# Shaping a minibinder against 3-dehydroquinate dehydratase 2

The target is 3-dehydroquinate dehydratase 2: MSLFTILNGPNLNLLGQRQPEIYGYETLADVEADCRAIAEAAGHELFFAQSNREYELIDWIHEARGKSAGIVINPGAFTHTSVAILDALNAFEAPVIEVHISNIHKREVFRHHSYVSTRAEGVIAGLGIEGYGVALRHLINLFSRSS

The starting minibinder is: SPPLPLYEAHETMDIMIAYMEQNGMTPEMRAIYDELKAIKASDMEDEAFMERVEELKKELDALEKAQ

A model of the two together, with the target as the first chain:
């Protein structure tokens, strides 16, 4: 049994709101429920959180040190702007997977650079919310092989 | 095509603000920047917010192309 950590950056608390027949019905709570089911079926615990505040994400990364077997992070806008989150992730010693709901590489030029990618073991982009589950399963598989 | 979904409109606004702060601003960009800061401090209705951010994104993209 171990702990896995999923962190979500700014504005992701609004996922699934407004015109869901156009943009989708799934909320961040739905993502959490799916990921918790994955972790529990494998005999593991999950910490799942979201913040609009950079310091809370940093503090949660620090708290994961020595406790969590891996981090899945969707940094939202902090992907492109936060050296501070990158530095926190660099102090975390287990695997990190970066996730984006959209394919950021098909979008505006200012979305193409990620600070987090220089630390992450892998990047999943453009698979919608399914990317979270894929990332989490990968971390669980890595943990199984190393234990 | 429809405007950005609500969470992406917020994300886009934050990225545009940070981008302009990091790279400096022409007077035209500062007008966009000032409006985004005002929107962020406001209680704008969601649908109007989504549409306005999309418009400002297009304006910023056009200014970047003109450089």
């Amino acid at each position: 049994m171990s702990l896995f950590t999923i962190l979500n950056g700014p504005n992701l608390n609004l996922l699934g709101q407004r015109q869901p027949e156009i943009y989708g019905y799934e909320t961040l709570a739905d993502v959490e429920a799916d990921c918790r089911a994955i972790a529990e079926a494998a005999g593991h615990e999950l910490f799942f959180a979201q913040s609009n505040r950079e310091y809370e994400l940093i503090d949660w990364i620090h708290e994961a040190r020595g406790k969590s077997a891996g981090i899945v992070i969707n940094p939202g806008a902090f992907t492109h702007t936060s050296v501070a989150i990158l530095d926190a992730l660099n102090a975390f010693e287990a695997p990190v997977i970066e996730v984006h709901i959209s394919n950021i590489h098909k979008r505006e030029v200012f979305r193409h650079h990620s600070y987090v990618s220089t630390r992450a073991e892998g990047v999943i982009a453009g698979l919608g919310i399914e990317g979270y589950g894929v990332a989490l399963r990968h971390l669980i598989n890595l943990f199984s092989r190393s234990s | 095509s429809p405007p950005l979904p609500l969470y992406e409109a917020h994300e886009t606004m934050d990225i545009m603000i940070a981008y302009m702060e990091q790279n400096g601003m022409t007077p035209e960009m500062r007008a966009i920047y000032d409006e985004l800061k005002a929107i962020k401090a406001s209680d704008m209705e969601d649908e109007a917010f989504m549409e306005r951010v999309e418009e400002l994104k297009k304006e910023l993209d056009a200014l970047e192309k003109a450089q």

All structures and binding outcomes described here come from computation, and none has been measured.

## The binder's opening loop and helices 1 and 3

Round 1 combines p.Pro5Arg in the binder's opening loop with p.Glu47Gly and p.Lys57Arg in helix 3. Predicted binding is about the same, so the starting design remains the baseline, the design each round builds on and is compared with. The start has no reliably modelled position on the target. In the variant, Arg57 forms a salt bridge with target Glu108 but lies near the positive Arg107 and Arg111 of the same chain, so attraction and repulsion may cancel. Binder Arg5 only grazes the target, and Gly47 makes no lasting contact.

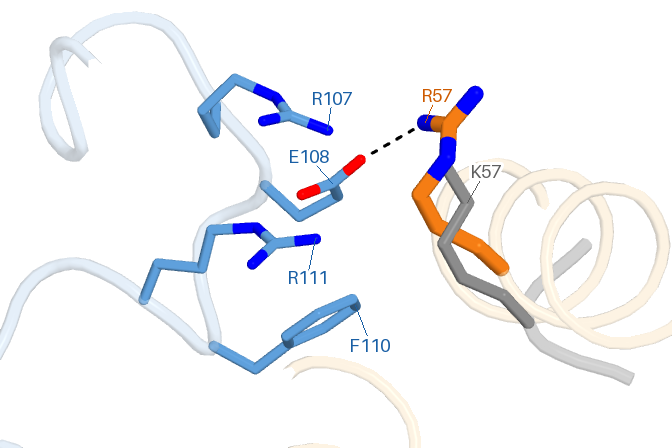
The change p.Lys57Arg, with the old side chain gray, the new one orange, and target Arg107, Glu108, Phe110 and Arg111 blue. In every panel, a dashed line is a polar contact in that particular model; the text counts only contacts that most of the models share.

Round 2 tries p.Ile15Asp in helix 1 and gives a poorer predicted binder. Neither design is placed with confidence, though trading a hydrocarbon for a charge may remove a useful hydrophobic surface.

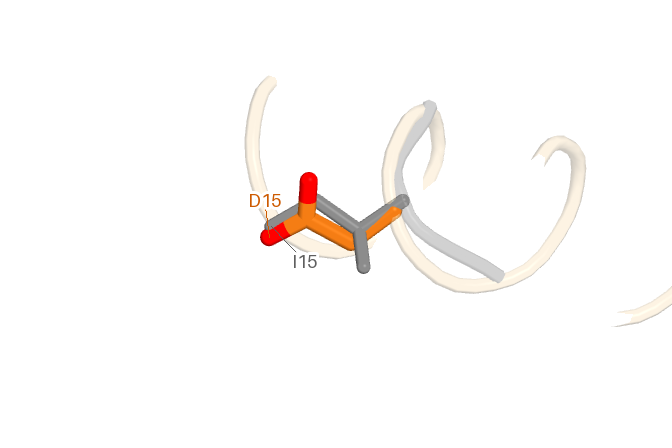
The change p.Ile15Asp, with the old binder overlaid on the new pose.

In round 3, p.Leu4Thr in the loop joins p.Glu11Lys and p.Asp14Leu in helix 1, making a poorer predicted binder. The helix loses two negative charges, but its placement stays uncertain, so contacts offer no explanation.

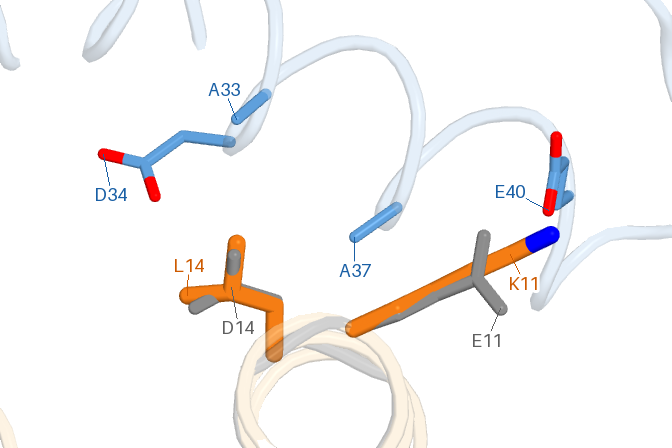
The changes p.Glu11Lys and p.Asp14Leu, overlaid near target Ala33, Asp34, Ala37 and Glu40.

Round 4 brings p.Leu4Glu, p.Leu6Ala and p.Glu11Arg, and the result is again a poorer predicted binder. It removes two leucines around the start of helix 1 and reverses a charge, with no dependable pose to show which matters.

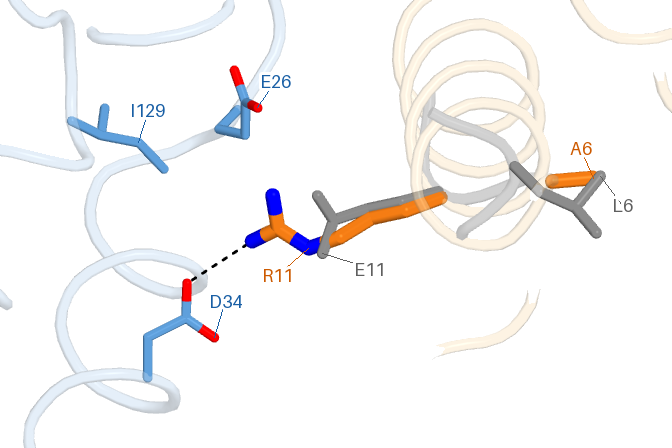
The changes p.Glu11Arg and p.Leu6Ala, overlaid near target Glu26, Asp34 and Ile129.

With p.Pro3Glu in the loop and p.Glu8Tyr and p.Thr12Gln in helix 1, round 5 also yields a poorer predicted binder. The larger helix side chains do not settle the binder in one place.

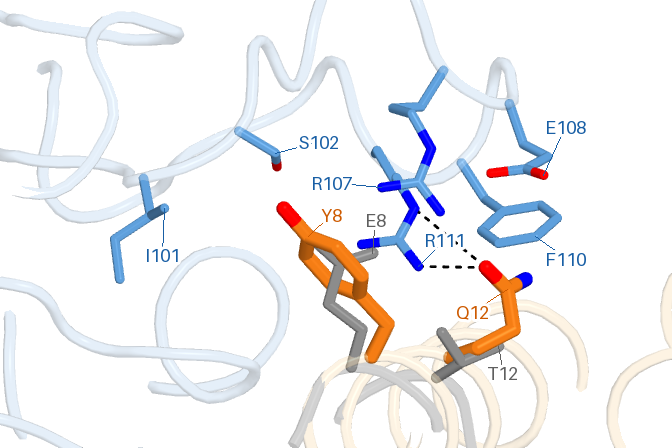
The changes p.Glu8Tyr and p.Thr12Gln, with target Ile101, Arg107, Phe110 and Arg111.

Round 6 tests p.Glu8Pro and p.Asp14Gly in helix 1 with p.Asp61Ala in helix 3. This is a poorer predicted binder, still without a clear pose. Proline and glycine both tend to destabilize helices, which may contribute.

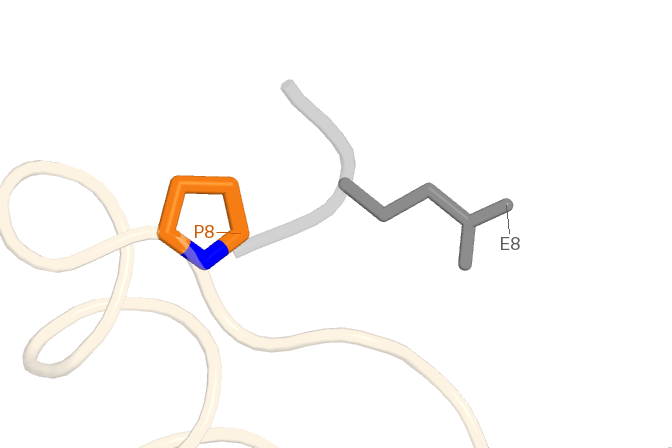
The change p.Glu8Pro, with the old binder overlaid on the new pose.

Round 7 introduces p.Pro3Leu in the loop with p.Asp46Tyr and p.Lys57Ala in helix 3. The design is a far better predicted binder and becomes the baseline. It now has a confident pose, with Ala57 against target Phe110, while binder Leu3 and Tyr46 make no consistent contact. Removing a long, positive side chain may let helix 3 approach the aromatic ring and nearby arginines, but no single change can take the credit.

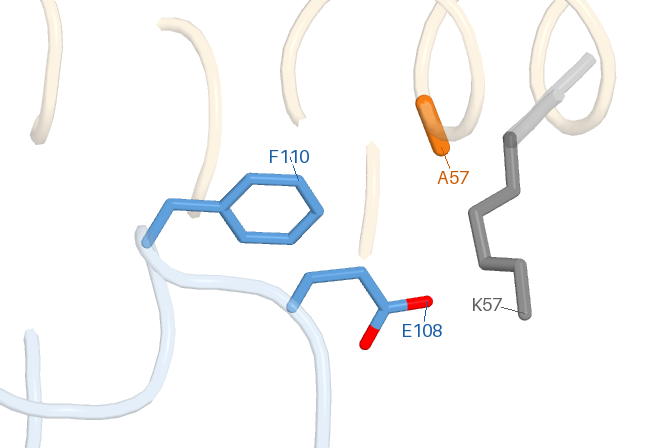
The change p.Lys57Ala, with target Glu108 and Phe110.

## The target surface from Asn11 to Phe110

Round 8 applies p.Leu4Trp, p.Glu8His and p.Met16Leu, producing a poorer predicted binder. In the loop, Trp4 still meets target Leu14 and Arg18, and in helix 1, Leu16 still meets target Phe110. His8, however, loses the salt bridge that Glu8 makes with target Arg107, as expected of a mostly neutral side chain. That is one plausible cost, and binder Thr12 and Leu60 also lose touch with target Phe110.

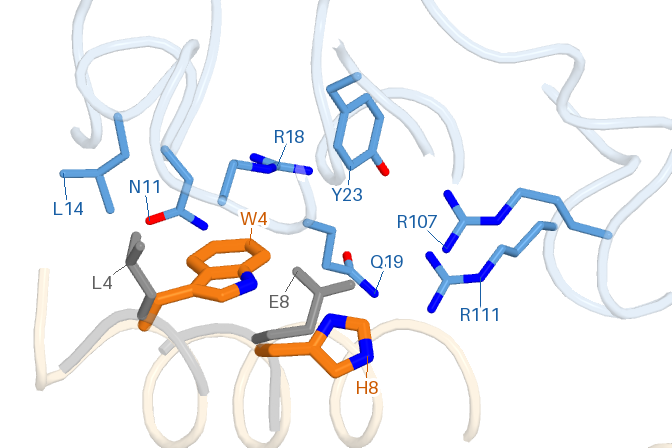
The changes p.Leu4Trp and p.Glu8His, with target Asn11, Leu14, Arg18, Gln19 and Arg107.

Round 9 makes p.Glu11Asp, p.Ile15Val and p.Asp61Gln. The variant is a far poorer predicted binder and can no longer be placed reliably. In the baseline, Glu11 hydrogen-bonds to target Asn11 and pairs with target Arg18, Ile15 nestles against target Ala77, His80 and Phe110, and Asp61 hydrogen-bonds to the backbone of target Val109. The changes look mild, but each alters side-chain length, so exact reach probably matters.

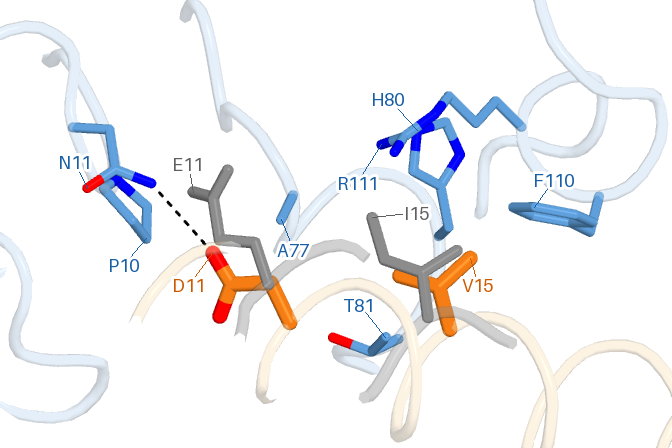
The changes p.Ile15Val and p.Glu11Asp, with target Asn11, Ala77, His80 and Phe110.

In round 10, p.Tyr19Met in helix 1 and p.Asp61Lys and p.Lys65Trp in helix 3 give a poorer predicted binder. Position 19 trades target Phe110 for His80, and positions 61 and 65 both let go of target Val109. A charged lysine cannot accept a hydrogen bond as aspartate does, which may help explain why this end of helix 3 disengages.

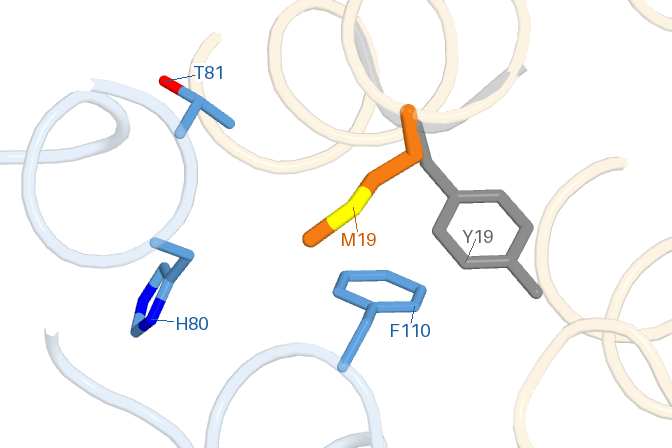
The change p.Tyr19Met, overlaid near target His80, Thr81 and Phe110.

Round 11 places p.Glu11Asp, p.Ile15Thr and p.Gln22Tyr along helix 1, and a poorer predicted binder results. Asp11 pairs with target Arg111 in place of the glutamate's partners, and the smaller, polar Thr15 misses target Ala77. Binder Tyr22 gains a hydrogen bond to target Tyr115, apparently too little to compensate.

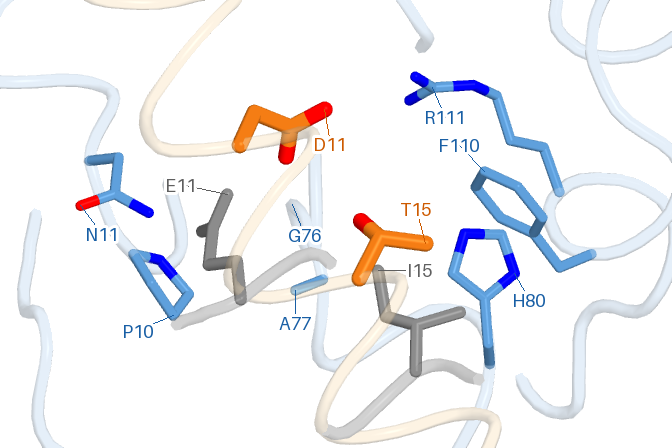
The changes p.Ile15Thr and p.Glu11Asp, with target Asn11, Ala77, His80, Phe110 and Arg111.

## The edges at target Tyr23 and Val109

Round 12 makes the lone change p.Pro5Ser, which gives a better predicted binder and is carried forward. Where Pro5 has no stable partner, Ser5 rests against target Tyr23. The backbone of binder Pro2 hydrogen-bonds to that tyrosine too, while binder His10 reaches target Leu14 and binder Asp14 hydrogen-bonds to target Asn11. Freed of a rigid proline ring, the loop may adapt better to the surface.

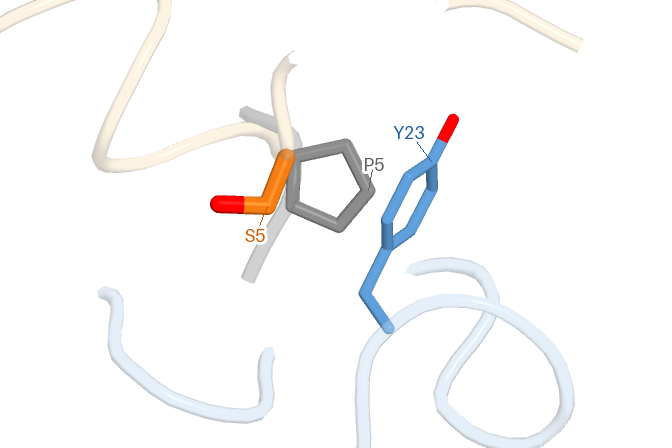
The change p.Pro5Ser, overlaid near target Tyr23.

Round 13 tries p.Lys65Phe near the end of helix 3, and the design is a far poorer predicted binder. Lys65 lies against target Val109, presumably using its hydrocarbon stem. Phenylalanine, like tryptophan earlier, fails to keep that contact, suggesting that bulky rings fit badly here. The distant binder loop also shifts from target Tyr23 toward Arg18 and Gln19.

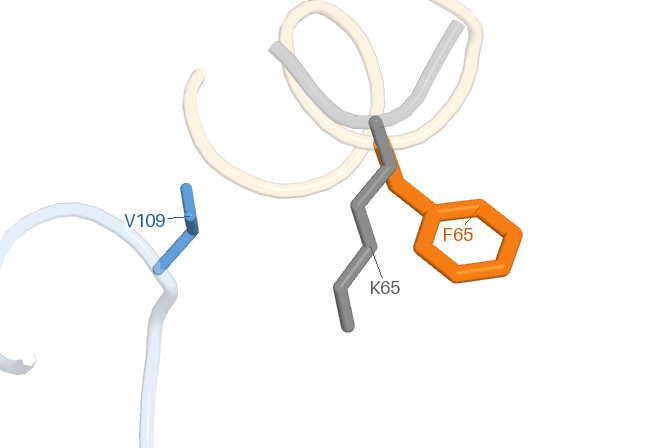
The change p.Lys65Phe, with target Val109.

## The helix 1 face and its surroundings

Together, p.Tyr7His, p.Thr12Tyr and p.Asp61Arg make the round 14 design a far poorer predicted binder, with no trustworthy pose. In the baseline, Tyr7 covers target Leu12, Leu14 and Leu15, and Thr12 fits against target Phe110 while hydrogen-bonding to target Arg111. Histidine offers less hydrophobic surface, tyrosine may crowd the threonine's site, and arginine cannot accept the hydrogen bond from target Val109. Any of these could contribute.

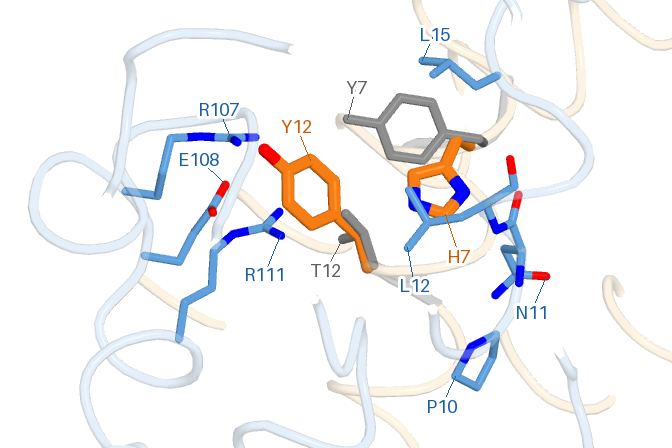
The changes p.Tyr7His and p.Thr12Tyr, overlaid on the earlier pose near target Leu12, Leu15, Arg107 and Arg111.

Round 15 isolates p.Glu11Val and yields a far poorer predicted binder. In this baseline Glu11 lies against target Gly76 and Ala77, whereas Val11 only brushes target Pro10, Asn11 and Ala77. The short, branched valine probably lacks the reach, and it is also less suited to a helix. Contacts elsewhere with target Gln19 and Tyr23 are lost as well.

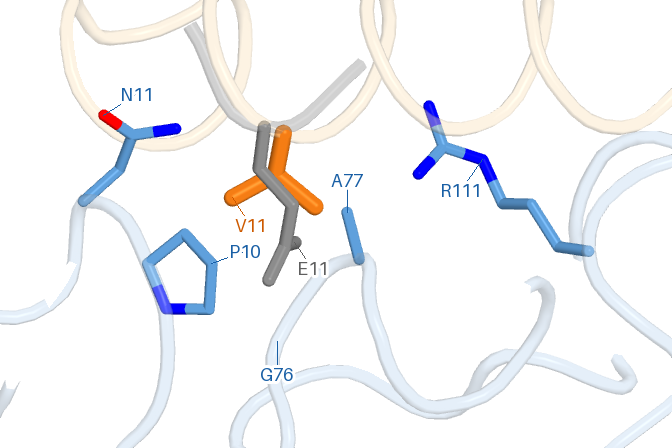
The change p.Glu11Val, with target Pro10, Asn11, Gly76 and Ala77.

Round 16 combines p.Leu3Tyr, p.Ile15Thr and p.Tyr46Asp, giving another far poorer predicted binder. Position 3 only skims target Tyr23 either way. Thr15 again misses target Ala77, and Asp46 gives up nearly all of the tyrosine's contact with target Arg18 and Gln19. Lost packing is a likely cause, and the new negative charge forms no salt bridge to replace it.

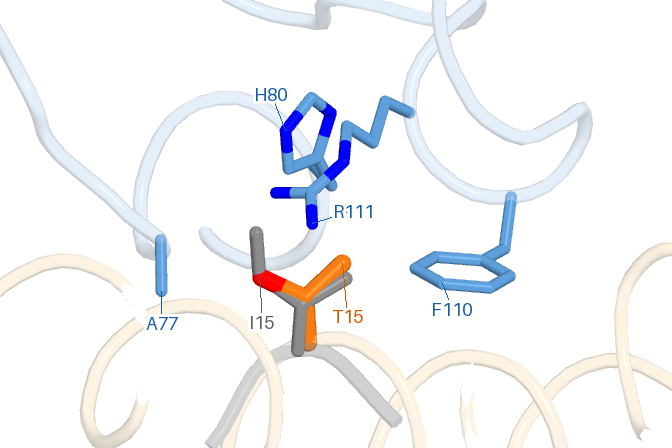
The change p.Ile15Thr, with target Ala77, His80, Phe110 and Arg111.

Round 17 brings p.Leu4Met and p.Ser42Gly in loops and p.Glu51Arg in helix 3. This is a better predicted binder, and all three changes are kept. Met4, like the leucine, only grazes the target, and positions 42 and 51 have no regular partner before or after. Binder Ser5 moves from target Tyr23 to Gln19, and binder Leu6 gains a backbone-to-backbone hydrogen bond with target Arg18. A similar shift accompanies the loss in round 13, so the contacts do not clearly explain this gain.

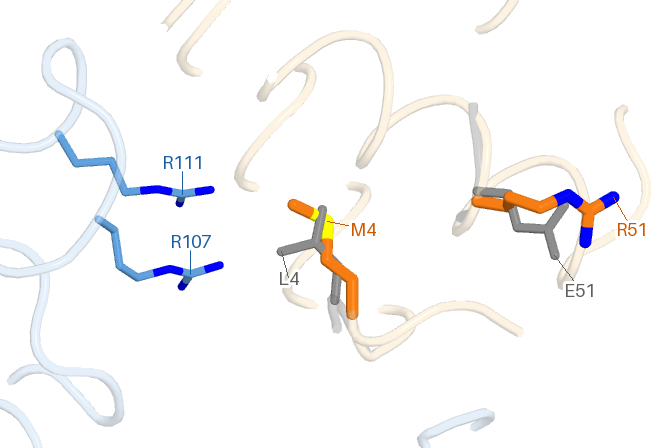
The changes p.Leu4Met and p.Glu51Arg, with target Arg107 and Arg111.

## The whole interface

The round 17 design is the best overall, a far better predicted binder than the start, with a confidently modelled interface. It carries p.Pro3Leu, p.Leu4Met, p.Pro5Ser, p.Ser42Gly, p.Asp46Tyr, p.Glu51Arg and p.Lys57Ala.

Its sequence is: SPLMSLYEAHETMDIMIAYMEQNGMTPEMRAIYDELKAIKAGDMEYEAFMRRVEELAKELDALEKAQ

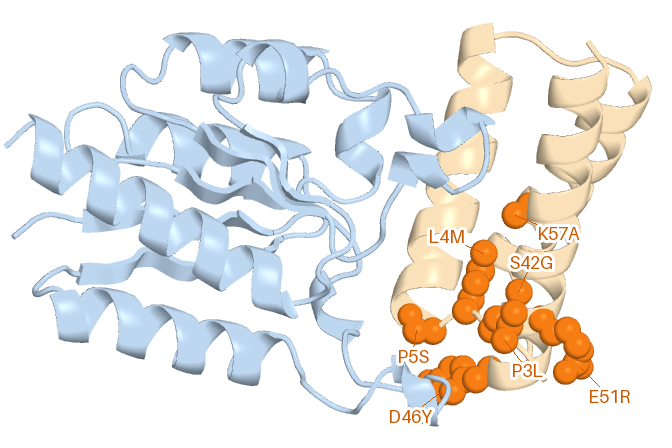
The final complex, with the target pale blue, the binder pale orange and side chains that differ from the start as orange spheres.

The predictions favor a binder whose helix 1 carries the interface. That means an aromatic Tyr7 on the target's leucine patch, an acidic Glu8 beside target Arg107, and a long Glu11 reaching target Gly76 and Ala77. Target Phe110 is surrounded by the binder's small Thr12, aromatic Tyr19 and hydrophobic Ile15, Met16 and Leu60. On helix 3, the favored design sets Tyr46 against target Arg18, a small Ala57 by target Glu108, and a hydrogen-bonding Asp61 and flexible Lys65 at target Val109.

Single changes give the firmest guidance: the predictions prefer serine to proline at binder position 5, and disfavor valine at 11, aspartate at 15 and phenylalanine at 65. Grouped changes argue more tentatively against shortening the side chains at 11 and 15 or removing the acids at 8 and 61.